# Designing a nanobody against an HxlR family transcriptional regulator

Target: MEFVADCRLRMATDLFTHVWDPVVLAALTAGPQRRRALRVNIGGISDKSLTEALERLVGSGLVHRRSYAEAPPRVDYALTALGRTFADGPMRALADWVVQHGDDLIEAEEAP

Starting nanobody, numbered sequentially along its chain: EVQLVESGGGLVQAGGSLRLSCVASGIKIGNNIMAWYRQPPGNERDWVATISSVEIDYADSVKGRFTVSRDNAKNTLYLQMNSLEPEDTATYYCWDSLVLIWGQGTLVTVSS

Every structure and binding outcome here comes from computation rather than experiment.

## Design 1

Q: The binder's Ile33 (CDR1) rests against target Ala27, Ala30 and Asn41, Ser53 (CDR2) hydrogen-bonds to that asparagine, and Val99 (CDR3) grazes target Ala95. How does Ile33Ser + Ser53Asp + Val99Phe bind compared with the start?

A: Far more weakly, by prediction, with no reliable pose. Serine may leave the target's alanines uncovered.

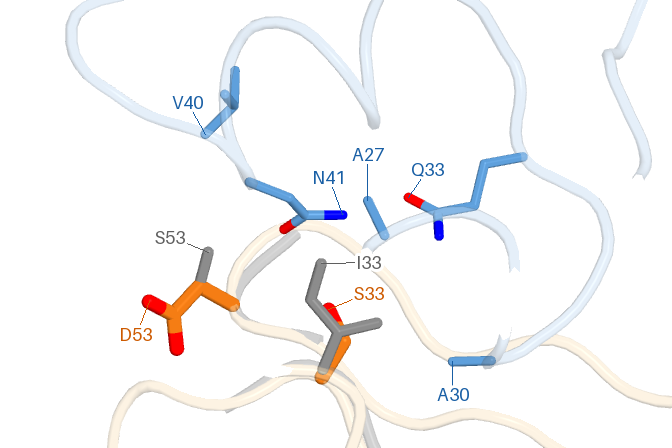
Ile33Ser + Ser53Asp overlaid on the starting pose near target Ala27, Ala30 and Asn41, with old side chains gray, new ones orange and target residues blue. In every panel, a dashed line is a polar contact in that particular model; a bond that most other predictions lack is treated as absent in the text.

## Design 2

Q: Ser52 (CDR2) hydrogen-bonds to target Asn41. In CDR3, Ser97 brushes target Ala26, Ala27, Thr29 and Ala30, while Leu100 contacts target Ala26, Thr29, Met91, Arg92 and Ala95. Does Ser52Met + Ser97His + Leu100Lys bind less well than the current lead, still the start?

A: Yes, far less well in the model, which finds no convincing placement. Lysine plausibly suits that largely nonpolar patch poorly.

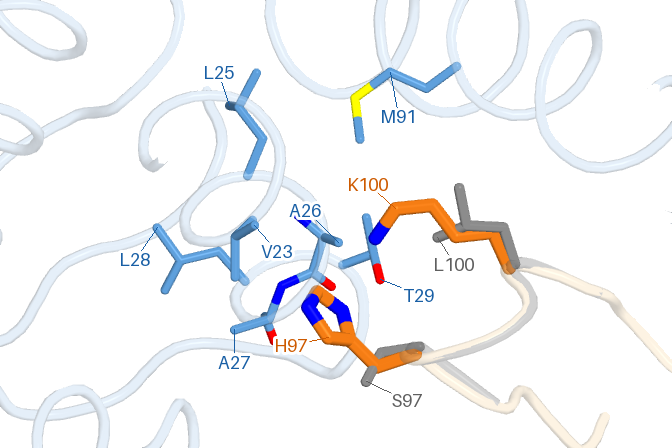
Leu100Lys + Ser97His overlaid on the lead's pose near target Ala26, Thr29 and Met91.

## Design 3

Q: Ser52 bonds to target Asn41, Asp57 (CDR2) skims target Pro32, and Ser97 makes only light contact. Would Ser52Asn + Asp57Asn + Ser97Ala be a gain or a loss?

A: A large predicted loss. Without a dependable pose, the cause stays unclear.

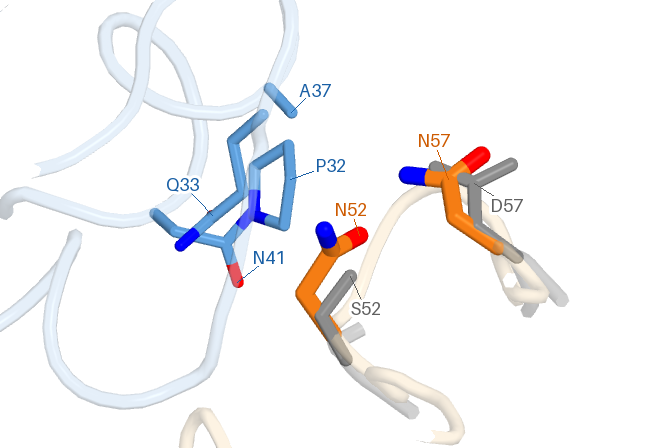
Ser52Asn + Asp57Asn near target Pro32 and Asn41.

## Design 4

Q: Ser97 lies lightly against the target helix spanning Ala26 to Ala30. With Ser97Pro, would binding get stronger?

A: No, it is predicted to weaken. Proline still grazes the helix, but Ile33 leaves target Ala27, Ser53 loses its hydrogen bond, and Glu55 loses its salt bridge to target Arg34. The rigid ring may shift the binder's seating.

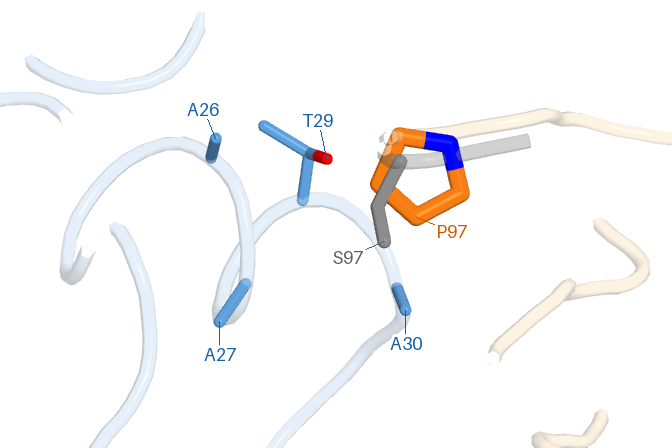
Ser97Pro beside target Ala26, Thr29 and Ala30.

## Design 5

Q: Ser52 bonds to target Asn41, Glu55 pairs with target Arg34, and Leu100 covers the patch around target Met91. Which binds more strongly, Ser52Asp + Glu55Thr + Leu100Asp or the current lead?

A: The lead, by a wide computed margin. The variant has no credible pose, perhaps because it removes a salt bridge and puts charge against nonpolar surface.

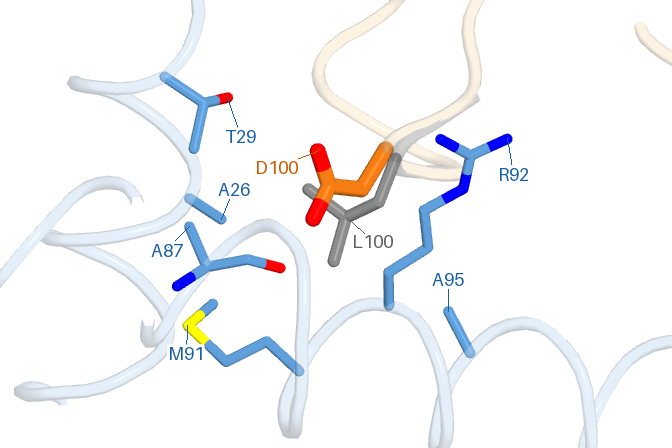
Leu100Asp overlaid on the lead's pose near target Ala26, Met91 and Ala95.

## Design 6

Q: Ser97 just reaches target Ala26, Ala27, Thr29 and Ala30. What is the binding outcome of Ser97Leu?

A: A steep predicted reduction, with no trustworthy pose. There is probably too little room beside the helix for leucine.

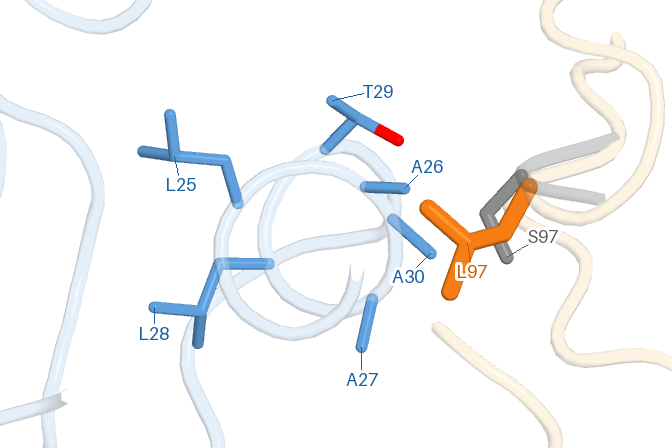
Ser97Leu overlaid on the lead's pose near target Ala26, Thr29 and Ala30.

## Design 7

Q: Ile33 touches target Ala27, Ala30 and Asn41. How does Ile33Leu compare with the current lead?

A: It is predicted to bind more tightly and becomes the lead. Leucine keeps those partners, while Ser97 gains hydrogen bonds to target Thr29 and the backbone of Ala26 and Ala30. Moving the side chain's branch may let the binder settle better, although Ser53's hydrogen bond and some Val54 and Trp95 packing disappear.

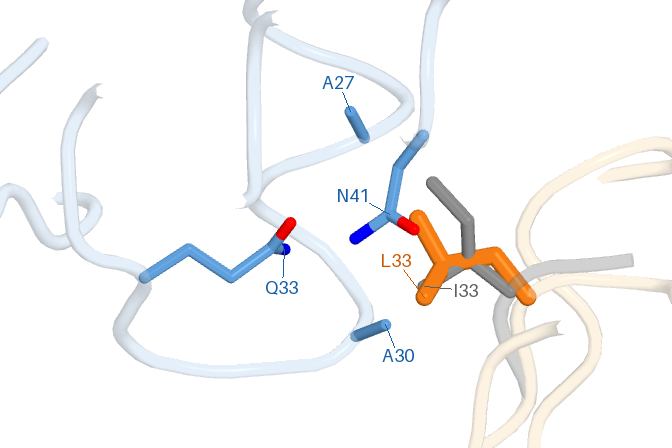
Ile33Leu against target Ala27, Ala30 and Asn41.

## Design 8

Q: Ala35 (CDR1) sits on target Ala30, Ser97 bonds to the same helix, and Val99 grazes target Arg92 and Ala95. Does Ala35Trp + Ser97Thr + Val99Ile bind less well than the current lead?

A: Yes, much less well by prediction, and no clear pose emerges. Tryptophan may overfill the space alanine occupies.

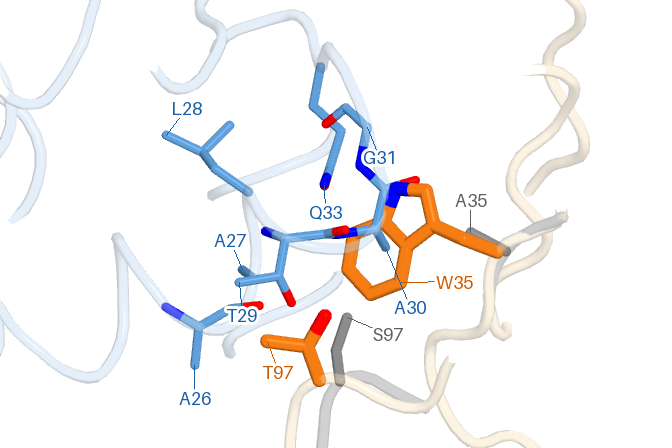
Ser97Thr + Ala35Trp overlaid on the lead's pose near target Thr29 and Ala30.

## Design 9

Q: Thr50 (CDR2) touches target Ala30 and bonds to its backbone, Ser53 has no lasting contact, and Val99 only brushes the target. Would Thr50Trp + Ser53Pro + Val99Ile be a gain or a loss?

A: A predicted gain, and all three carry forward. Trp50 spreads over target Ala30, Gly31, Gln33, Ala37 and Asn41 and hydrogen-bonds to the Pro32 backbone. Framework Tyr37 adds packing on target Ala30, while Pro53 and Ile99 contact little. The new backbone bond may help, though no change is isolated.

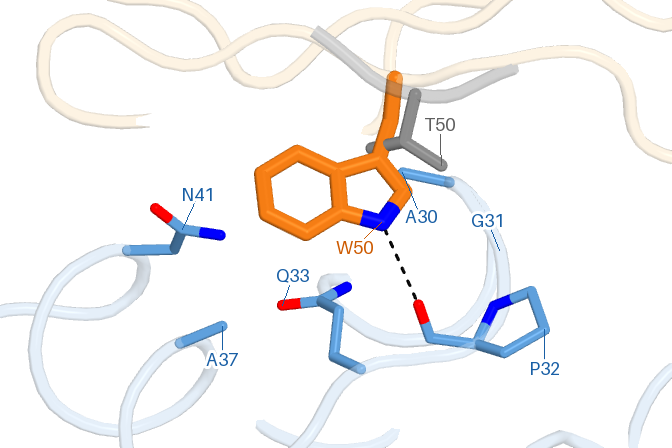
Thr50Trp beside target Ala30, Pro32 and Asn41.

## Design 10

Q: Leu33 and Ala35 meet at target Ala30, and Ser52 bonds to target Asn41. With Leu33Tyr + Ala35Phe + Ser52Leu, would binding get stronger?

A: No, modelled binding weakens sharply, leaving no reliable pose. Three larger side chains probably crowd this close-fitting surface.

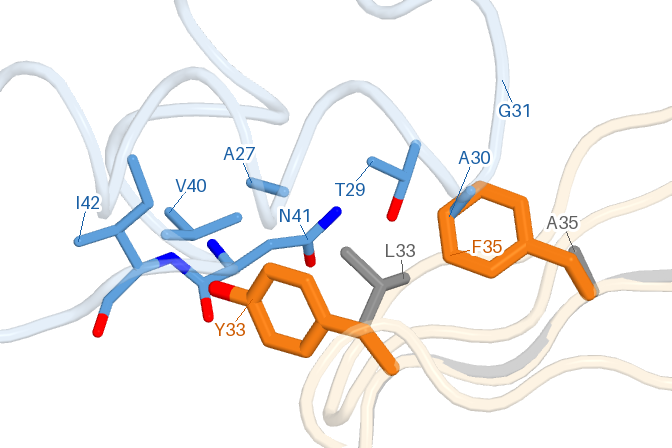
Leu33Tyr + Ala35Phe overlaid on the lead's pose near target Ala27, Ala30 and Asn41.

## Design 11

Q: Leu33 covers target Ala27 and Ala30, Ser52 bonds to target Asn41, and Leu100 contacts target Ala26, Met91 and Ala95, with a backbone bond to Arg92. Which binds more strongly, Leu33Ile + Ser52Ala + Leu100Lys or the current lead?

A: The lead is predicted to be far stronger. Lys100 holds only target Arg92, Ile33 trades target Ala27 for Asn41, and Ala52 cannot keep serine's bond. Trp50 and Ser97 also lose contacts. Reduced nonpolar packing likely contributes.

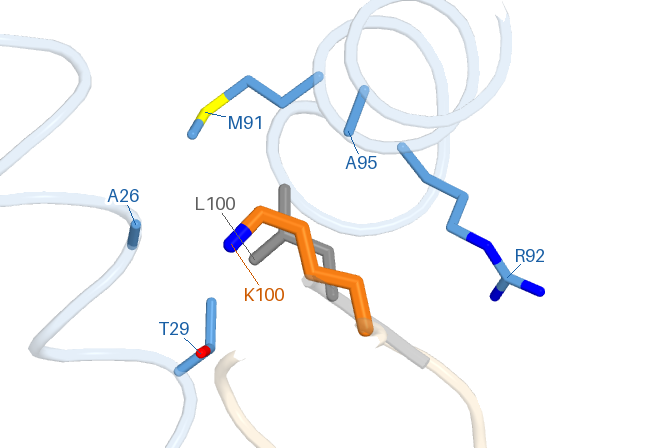
Leu100Lys near target Met91, Arg92 and Ala95.

## Design 12

Q: Ser52 bonds to target Asn41, Asp57 skims target Pro32, and Leu100 lies against target Met91. What is the outcome of Ser52Arg + Asp57Phe + Leu100Phe?

A: A large computed reduction, without a convincing pose. Arginine may be too long for position 52, so phenylalanine at 100 cannot be judged separately.

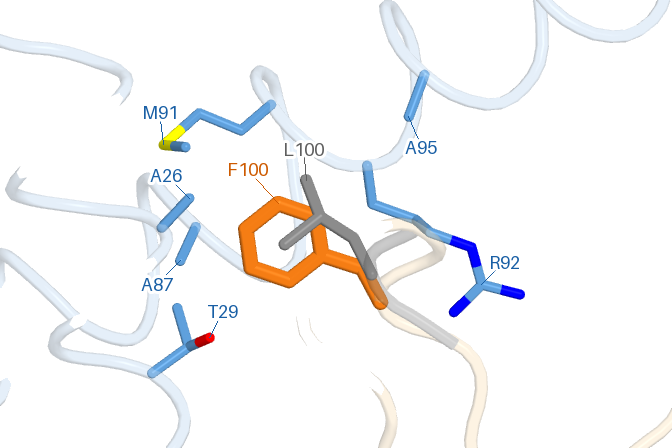
Leu100Phe overlaid on the lead's pose near target Ala87, Met91 and Ala95.

## Design 13

Q: Leu33 covers the target's alanines, Ser97 bonds to their helix, and Ile99 grazes target Ala95. How does Leu33Glu + Ser97Arg + Ile99Ala compare with the current lead?

A: It is expected to bind far more weakly and finds no dependable placement. Burying two charges against the helix is probably costly.

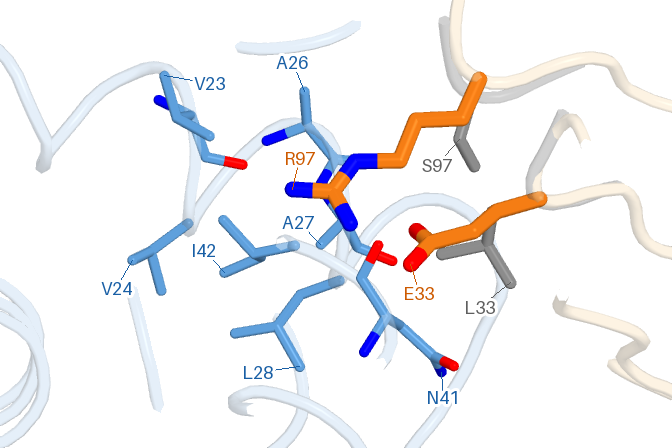
Ser97Arg + Leu33Glu overlaid on the lead's pose near target Ala26, Ala27 and Asn41.

## Design 14

Q: Ser52 bonds to target Asn41, Ser97 bonds to target Ala26, Thr29 and Ala30, and Leu100 occupies the target's Met91 patch. Does Ser52Gly + Ser97Ala + Leu100Tyr bind less well than the current lead?

A: No, it is predicted to bind better and takes the lead. Tyr100 packs against target Ala26, Thr29, Ala87, Met91, Arg92 and Ala95 and hydrogen-bonds to the Ala87 backbone. Pro53 now meets target Asn41, while Ile101 leaves target Arg92. Tyrosine's reach may outweigh the serines' lost bonds, but the credit cannot be divided.

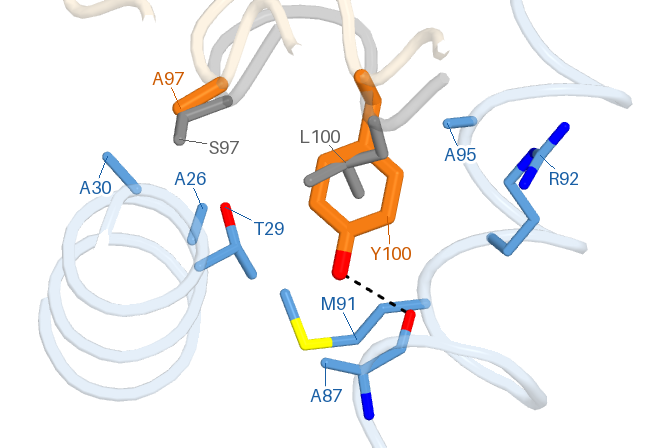
Leu100Tyr + Ser97Ala near target Thr29, Ala87 and Met91.

## Design 15

Q: Leu33 touches target Ala27, Ala30 and Asn41, Pro53 shares that asparagine, and Tyr100 reaches target Ala87. Would Leu33Gly + Pro53Lys + Tyr100Leu be a gain or a loss?

A: A heavy predicted loss, with no credible pose. Leucine at 100 was tolerated earlier, so stripping position 33 or adding lysine seems likelier to explain the collapse.

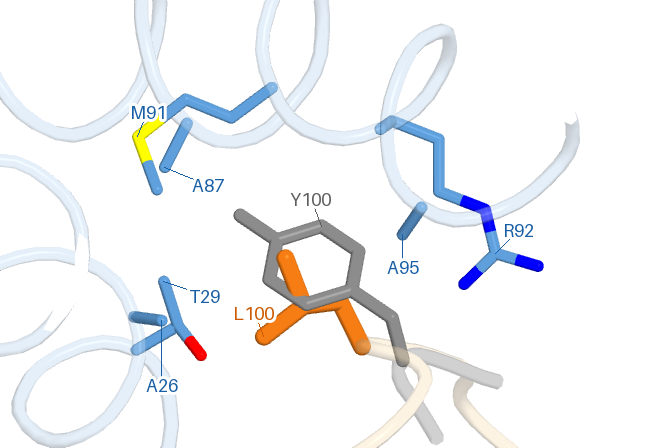
Tyr100Leu near target Ala87, Met91 and Arg92.

## Design 16

Q: Trp50 lies across the target's Gly31 to Gln33 loop and neighboring helices, bonding to the Pro32 backbone. With Trp50Asn, would binding get stronger?

A: No, predicted binding stays about the same, and the lead keeps tryptophan. Asn50 packs only on target Ala30, which Tyr37 no longer packs against, but bonds to the backbone of both Ala30 and Pro32. Backbone bonding apparently can make up for lost bulk.

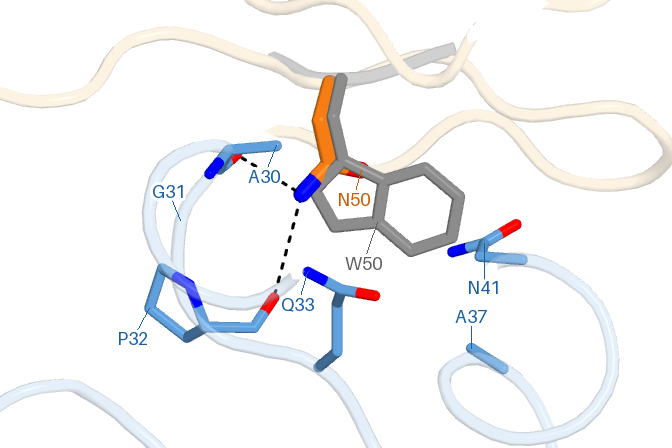
Trp50Asn beside target Ala30 and Pro32.

## What this target wants

The best overall is Design 14, carrying Ile33Leu + Thr50Trp + Ser52Gly + Ser53Pro + Ser97Ala + Val99Ile + Leu100Tyr. It has a confidently modelled interface and far better predicted binding than the start.

Final sequence: EVQLVESGGGLVQAGGSLRLSCVASGIKIGNNLMAWYRQPPGNERDWVAWIGPVEIDYADSVKGRFTVSRDNAKNTLYLQMNSLEPEDTATYYCWDALIYIWGQGTLVTVSS

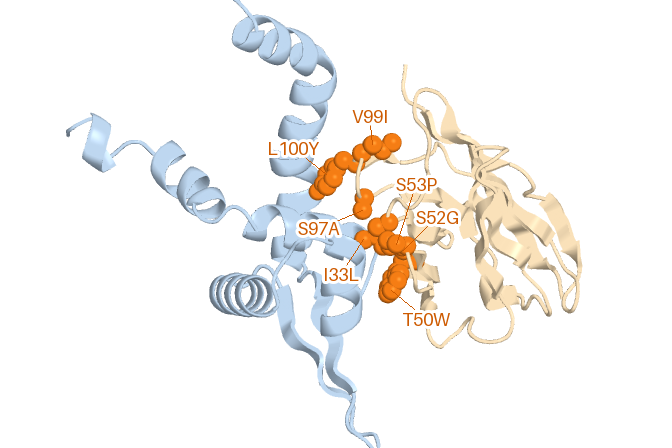
The final complex, target pale blue and binder pale orange, with side chains that differ from the start as orange spheres.

The predictions favor a close fit around target Thr29 and Ala30, with leucine at binder position 33 and alanine retained at 35. Binder Tyr37, Trp47 and Trp95, never varied, hydrogen-bond to this stretch, and Tyr37 also bonds to target Arg84. Position 50 does well with tryptophan or asparagine, both bonding to the target's Pro32 backbone. Pro53 and Val54 cover target Asn41 and Val40. Position 100 suits a large, uncharged side chain, with tyrosine adding a backbone bond to target Ala87.

The models favor small residues at 52 (serine or glycine) and 97 (serine or alanine). They argue against leucine or proline at 97 and, less firmly because those changes came in groups, against bulk at 35 or 52 and charge at 33, 97 or 100.